A phenylalanine at the very end of the target chain gave this site its most distinctive feature, an aromatic ring alongside helical surfaces and polar loops. The target was a DUF6957 domain-containing protein from Pseudomonadaceae, and the binder was a 68-residue minibinder. All structures and binding effects here were computed, and none was measured.

Target sequence: MKDLNAVTEMLYGPGEPMSGSLMTNEEALVFAHEHLRREQFCLVRGWIWLDLDVTDAQRAVLAKTRRQPVMIYAHTVVYDSARRWDAGDFVRTSPLHRFDEGFLFKTYNTTYVLLGDGVRKRVALETIGRIF

Starting binder: QSPAIRRAQRHQRRLAARFLRENGVDVSGAEFIAIRADGDDYMKVFKDGRTYVFWIVGDDVILLRESP

Folding the sequences together gives this model.
């Protein structure tokens, strides 16, 4: 009961408003093909910026590979350059390596282009562990 | 599965098992399930009605979840 509520709150509960890119889907594809042509990229909407509640030790583990305790959950994939997800699928990312231009969420595996508005939340690792 | 995948999974299992033993959990007969998501590796471990989920980061582990 408590565990279902925490996941539901993570996915559908309120959060702090956060702005992404105002590009249309078509503009974002042009942008990605021009500026991300050497990368795997994924265009997403309905995204949630998840700050992970980590201990200092856990933060240090991620820092060994220059990653921050932040993940994105996106309700909607618009387009995935590697065809890993279909349009309309959800995605959860690996941890943030670099955030560029205020809408390019770069992991070591993929650049996620954050389209439209999203929300920012803090989440317990235990809640993240329940969506595996 | 390729030999490289099997080797990676053995590494992940050893790390999860070591963490559990160091924290007083006997892993005899435990079930280990490897999961890969967006380029990262995770290990689920089931023992005595409890579930542990580990995030495998190189040679380190982060315990994400421990629950019945």
């Amino acid at each position: 009961m408590k565990d279902l509520n925490a996941v539901t709150e993570m996915l559908y509960g309120p959060g702090e408003p956060m702005s992404g890119s105002l590009m249309t889907n078509e503009e974002a594809l042009v942008f990605a093909h021009e500026h991300l042509r050497r990368e795997q990229f994924c265009l997403v909407r309905g995204w949630i910026w998840l700050d992970l509640d980590v201990t200092d030790a856990q933060r240090a583990v991620l820092a060994k590979t220059r990653r921050q305790p932040v993940m994105i959950y996106a309700h909607t994939v618009v387009y995935d350059s590697a065809r890993r997800w279909d349009a309309g699928d959800f995605v959860r990312t690996s941890p943030l390596h670099r955030f560029d231009e205020g809408f390019l969420f770069k992991t070591y595996n993929t650049t996620y282009v954050l389209l439209g508005d999203g929300v920012r939340k803090r989440v317990a690792l235990e809640t993240i562990g329940r969506i595996f | 599965q390729s030999p490289a995948i099997r080797r990676a999974q053995r590494h992940q299992r050893r790390l999860a098992a070591r963490f559990l033993r160091e924290n007083g959990v006997d892993v005899s007969g435990a079930e280990f399930i490897a999961i890969r998501a967006d380029g990262d590796d995770y290990m689920k471990v089931f023992k005595d009605g409890r579930t542990y989920v580990f995030w495998i980061v190189g040679d380190d582990v982060i315990l994400l979840r421990e629950s019945p």

Each mutant was built on the reference, the best design up to that point, and compared with it. Edits always refer to the binder.

The first mutant combined D40L and I62Q. Binder Asp40, in strand 2, had formed a salt bridge with target Arg67 and touched Ser94, while Ile62, in strand 4, had rested against target Gln58, Val61 and Leu62. The prediction was a large loss in affinity. No reliable pose emerged, and either the lost charge or the lost hydrophobic packing could have been responsible.

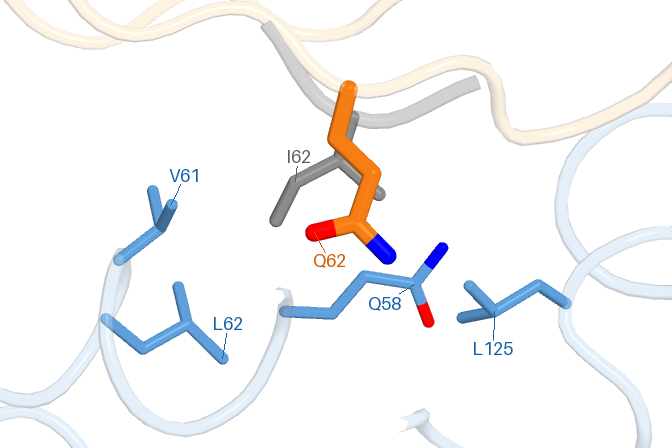
I62Q overlaid on the reference pose, with the old side chain gray, the new one orange, and target Gln58, Val61, Leu62 and Leu125 blue. In every panel, a dashed line is a polar contact in that particular model; the discussion ignores those that don't recur across predictions.

L64V shortened a strand 4 leucine that touched target Leu125, Gly129 and Phe132. This mutant was expected to bind less avidly than the reference. Valine kept the backbone hydrogen bond to target Glu126 but no longer reached Phe132, suggesting that length mattered.

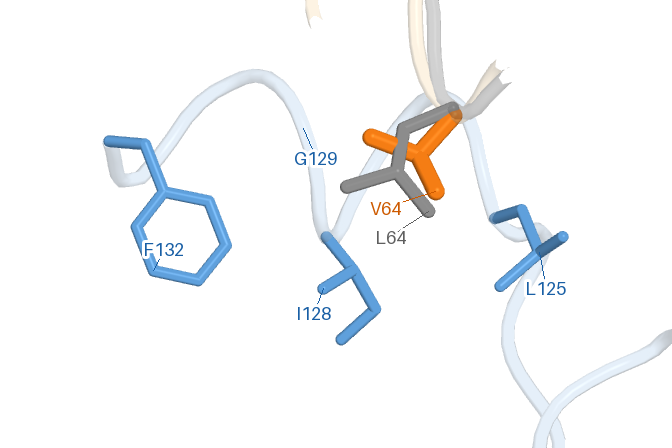
L64V beside target Leu125, Ile128, Gly129 and Phe132.

R65T replaced a strand 4 arginine lying against target Glu126, Gly129 and the similarly charged Arg130. It was predicted to lower affinity. Threonine touched Glu126 and hydrogen-bonded to its backbone, but was probably too short to cover the other two. Binder Ile62 also lost contact with target Leu62.

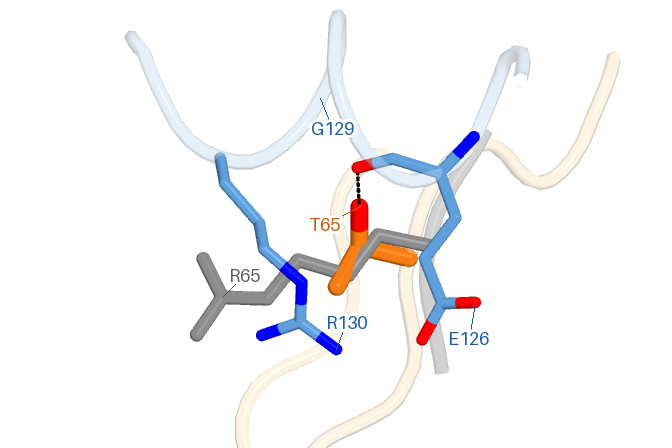
R65T beside target Glu126, Gly129 and Arg130.

R65N put a small amide in place of the same arginine. In the model it performed on par with the reference, which stayed in place. Asparagine bonded to the Glu126 backbone and touched all three target residues. Ile62 again lost target Leu62, so that loss alone seemed not to explain threonine's result.

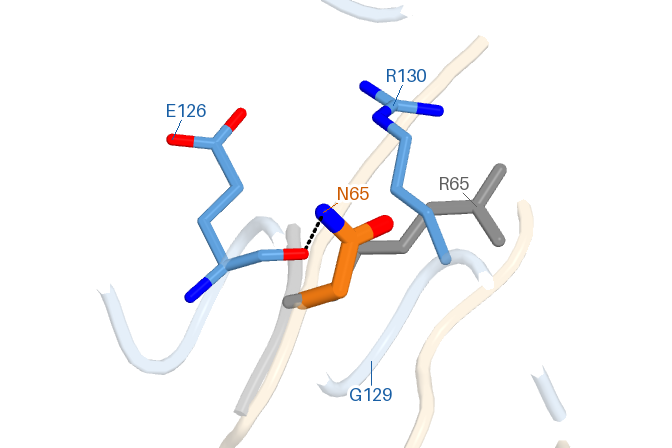
R65N beside target Glu126, Gly129 and Arg130.

D40T with R65L changed both the aspartate paired with target Arg67 and the arginine spanning Glu126, Gly129 and Arg130. The pair was computed to be roughly neutral. Leucine kept all three contacts, while threonine lost the salt bridge and only grazed target Ser94. Both edits may have been tolerated, or their effects may have cancelled.

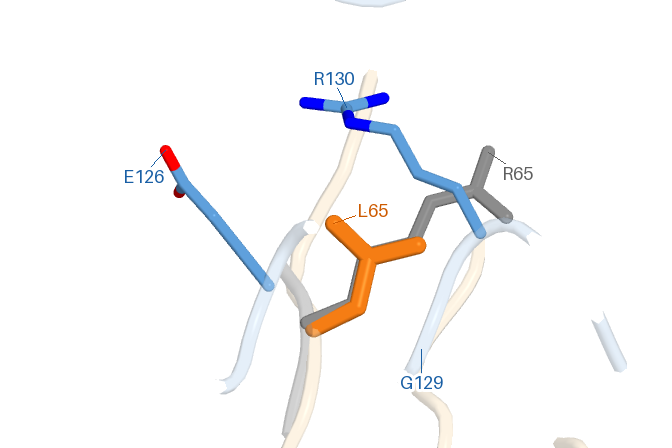
R65L beside target Glu126, Gly129 and Arg130.

R65K kept the positive charge over that same target patch. Predicted binding was impaired. Lysine touched Gly129 and Arg130 but missed Glu126, hinting that coverage counted for more than charge.

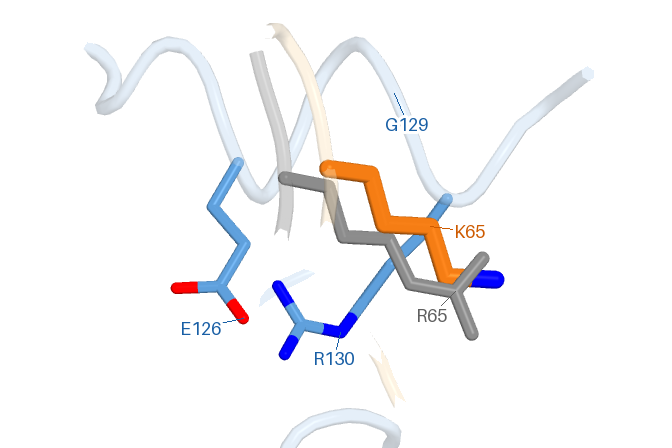
R65K beside target Glu126, Gly129 and Arg130.

D38Q altered a loop aspartate that nestled against target Thr93, Ser94 and Tyr112 and hydrogen-bonded to Ser94, Asn109 and Tyr112. The binder showed a computed loss in affinity. Glutamine lay against target Trp85 and Arg92 instead, with just a backbone hydrogen bond to Asn109. The longer, neutral side chain apparently could not fit the polar network.

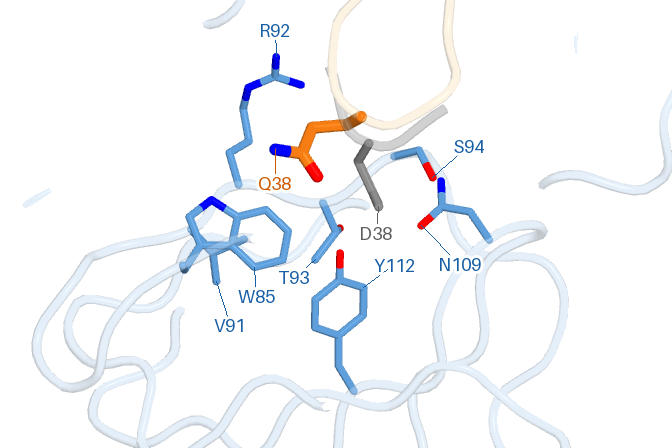
D38Q among target Trp85, Arg92, Thr93, Ser94, Asn109 and Tyr112.

R65E reversed the charge lying over target Glu126, Gly129 and Arg130. It was expected to bind less avidly than the reference. Glutamate gained a salt bridge to Arg130 but, like lysine, lost Glu126, which may have repelled it.

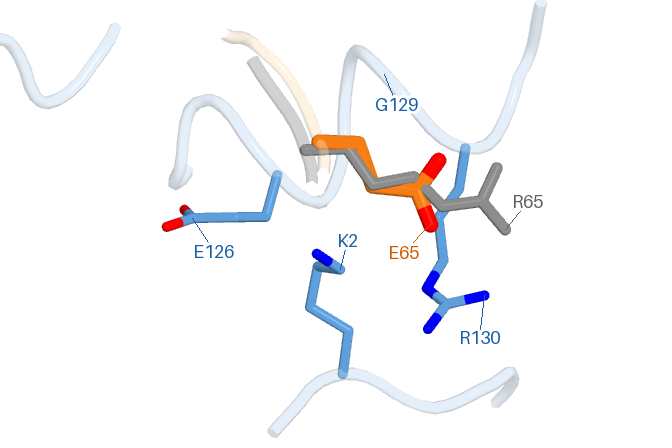
R65E with target Lys2, Glu126, Gly129 and Arg130.

A37W enlarged a strand 1 alanine that only brushed target Phe132. It was predicted to preserve affinity and was not kept. Tryptophan met target Trp85 and Arg92 and hydrogen-bonded to the Arg92 backbone, yet these additions brought no evident benefit.

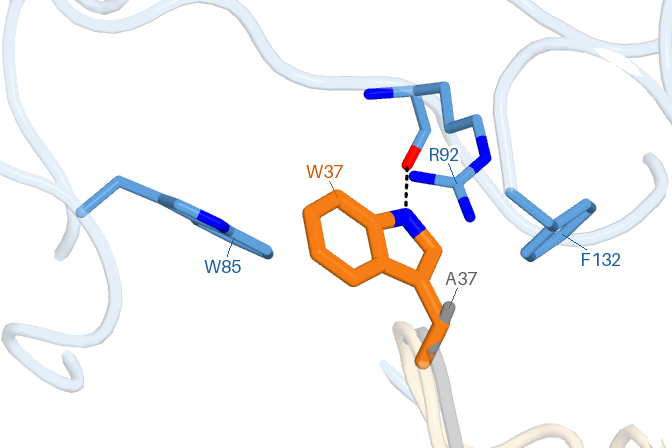
A37W with target Trp85, Arg92 and Phe132.

I62D placed a carboxylate where isoleucine met target Gln58, Val61 and Leu62. In the model it performed far worse than the reference. There was no trustworthy pose, but the cost of burying a charge against aliphatic side chains was a likely cause.

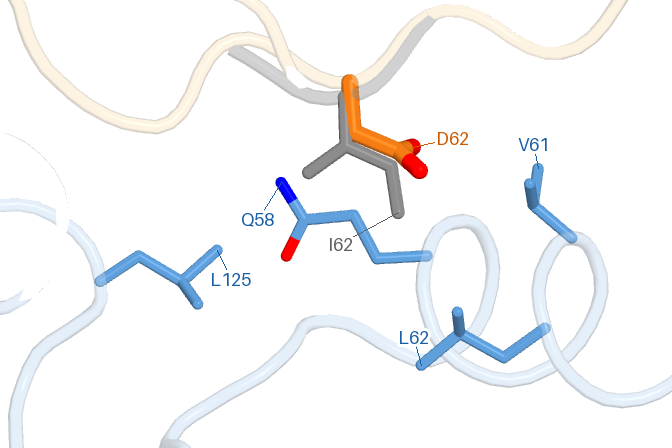
I62D overlaid on the reference pose near target Gln58, Val61, Leu62 and Leu125.

W55L trimmed a strand 3 tryptophan that pressed against target Leu52, Leu62 and Pro95. It was predicted to be a far better binder and became the reference. Leucine only skimmed Leu62 and Pro95. Binder Asp38 gained a hydrogen bond to target Thr107, while Asp40 and Leu64 lost their packing against target Ser94 and Phe132, respectively. The contacts did not readily explain so large a gain, though the bulky indole may have crowded the interface.

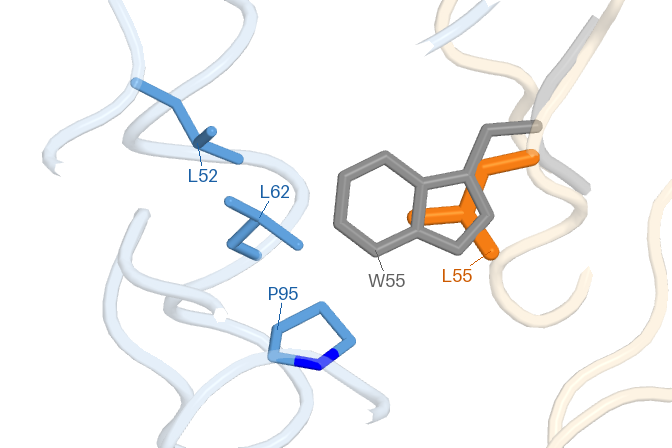
W55L beside target Leu52, Leu62 and Pro95.

R50M, made on the W55L background, replaced a strand 3 arginine that had no lasting contact with the target. Predicted binding improved, and the edit was carried forward. Methionine stayed clear of the target too, so the contacts offered no explanation.

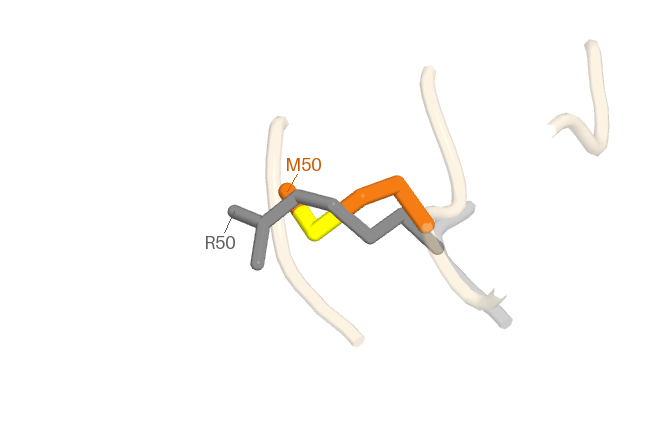
R50M, with no target residue near enough to draw.

E66A removed the carboxylate of a strand 4 residue whose backbone hydrogen-bonded to target Glu126. Computed affinity was level with the reference, and the edit was left out. The bond survived, as one would expect when the main chain supplies it.

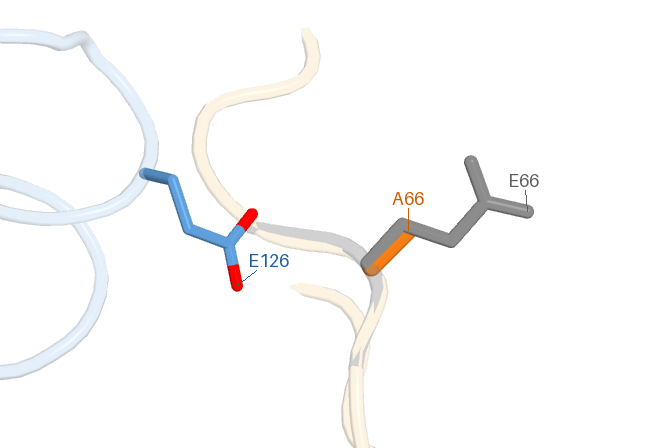
E66A beside target Glu126.

I62Y with S67K changed the isoleucine facing target Gln58, Val61 and Leu62, plus a strand 4 serine hydrogen-bonded to target Glu126 and Arg130. The mutant was expected to bind far less avidly. It could not be placed with confidence. Tyrosine may have been too large, or lysine unwelcome near Arg130, but the two effects could not be separated.

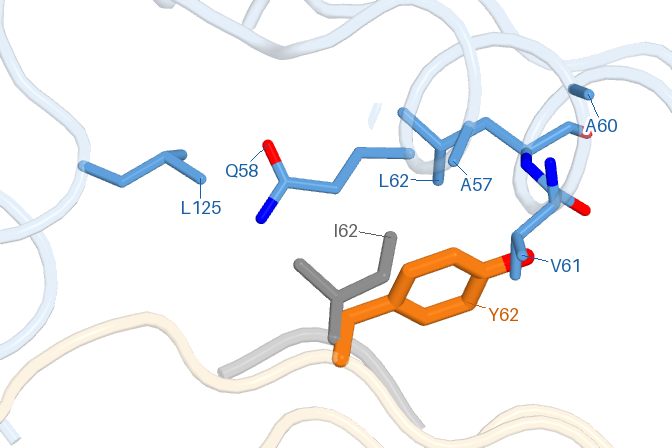
I62Y overlaid on the reference pose near target Ala57, Gln58, Ala60, Val61, Leu62 and Leu125.

I62N offered the same target patch a neutral amide in place of isoleucine. It was predicted to lower affinity sharply, again without a dependable pose. Since asparagine fared as poorly as aspartate, lost hydrophobic packing seemed a better explanation than charge alone.

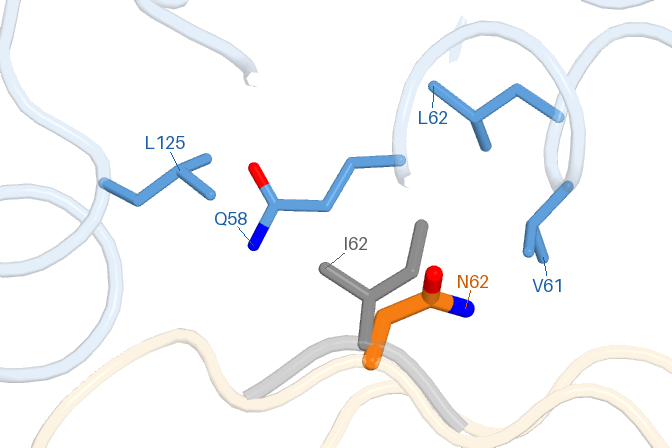
I62N overlaid on the reference pose near target Gln58, Val61, Leu62 and Leu125.

Q12A with L63Q changed a helix 1 glutamine without persistent target contacts and a strand 4 leucine that grazed target Gln58 and Leu125. In the model the pair performed better, and both edits joined the reference. Contacts at the two positions were unchanged, but binder Leu64 regained target Phe132. That may have helped, although neither edit could be credited alone.

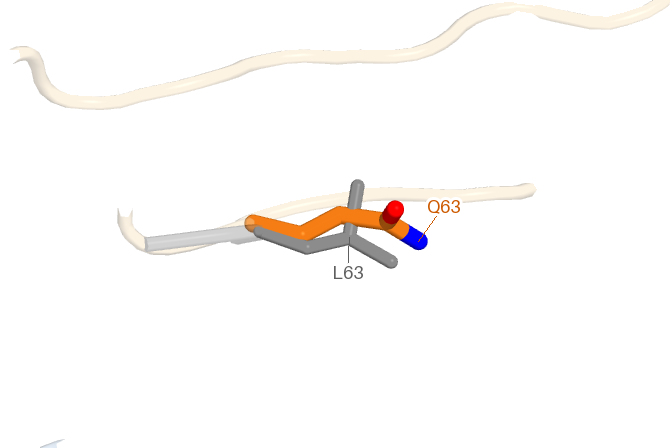
L63Q, with no target residue near enough to draw.

Y42M replaced a strand 2 tyrosine that leaned on target Phe132. It was computed to be a worse binder. Methionine still touched Phe132, and binder Leu55 and Val57 gained contacts, but Leu64 lost Phe132 while Ala37 and Asp40 lost hydrogen bonds to target Ser94. The rigid ring may have helped seat the whole sheet.

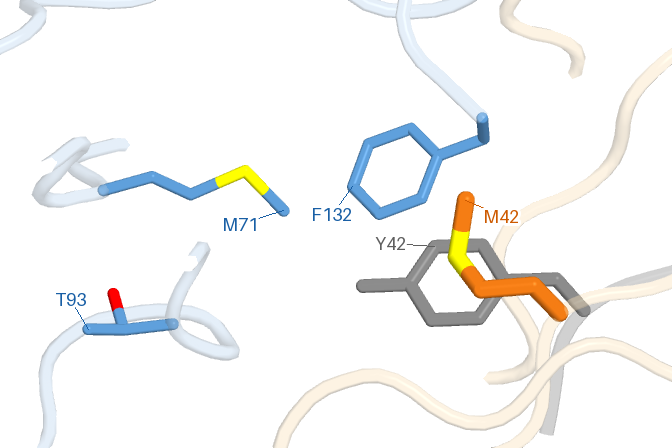
Y42M with target Met71, Thr93 and Phe132.

I35M with R65E changed a strand 1 isoleucine touching target Phe132 and the arginine over Glu126, Gly129 and Arg130, which in this reference also formed a salt bridge with Glu126. Predicted binding was severely impaired. Met35 made no lasting contact, and Glu65 had only a salt bridge to Arg130. Binder Leu64 lost Phe132, and Glu66 and Ser67 lost their hydrogen bonds to target Glu126. R65E had been unfavorable alone and probably contributed, but the share due to I35M was unknown.

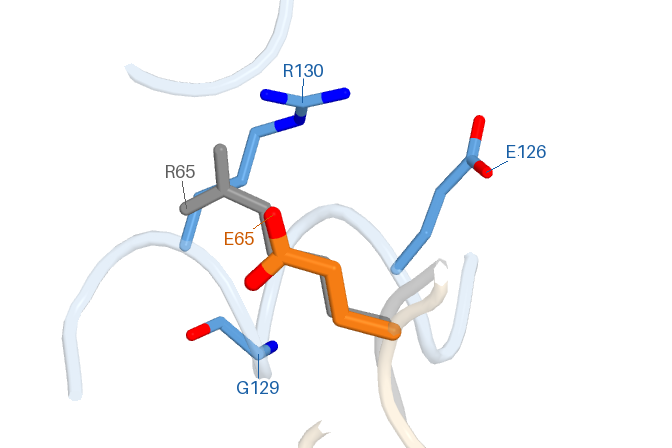
R65E beside target Glu126, Gly129 and Arg130.

The best design overall carried Q12A, R50M, W55L and L63Q. It had a confidently modelled interface and was predicted to bind far better than the start.

Final binder: QSPAIRRAQRHARRLAARFLRENGVDVSGAEFIAIRADGDDYMKVFKDGMTYVFLIVGDDVIQLRESP

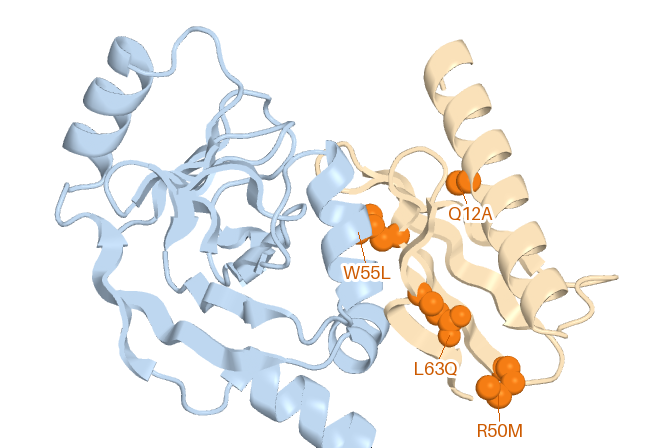
The final complex, with the target pale blue, the binder pale orange, and side chains that differ from the start as orange spheres.

The predictions favored a binder with aliphatic side chains on strand 4: isoleucine at 62 against target Val61 and Leu62, and leucine at 64 reaching toward target Phe132. Binder Ile35, Tyr42 and Lys44 also gathered around that phenylalanine, with tyrosine preferred to methionine at 42. On the polar side, they favored a short aspartate at 38 to bond with target Ser94, Asn109 and Tyr112, with Asp40 paired to target Arg67 nearby. Position 65 did best when it spanned target Glu126, Gly129 and Arg130, and position 55 did far better as leucine than as tryptophan. Met50 and the Ala12 and Gln63 pair were favored without a clear direct role. The predictions argued against polar residues at 62, valine at 64, glutamine at 38, and giving up contact with target Glu126 for a salt bridge to Arg130.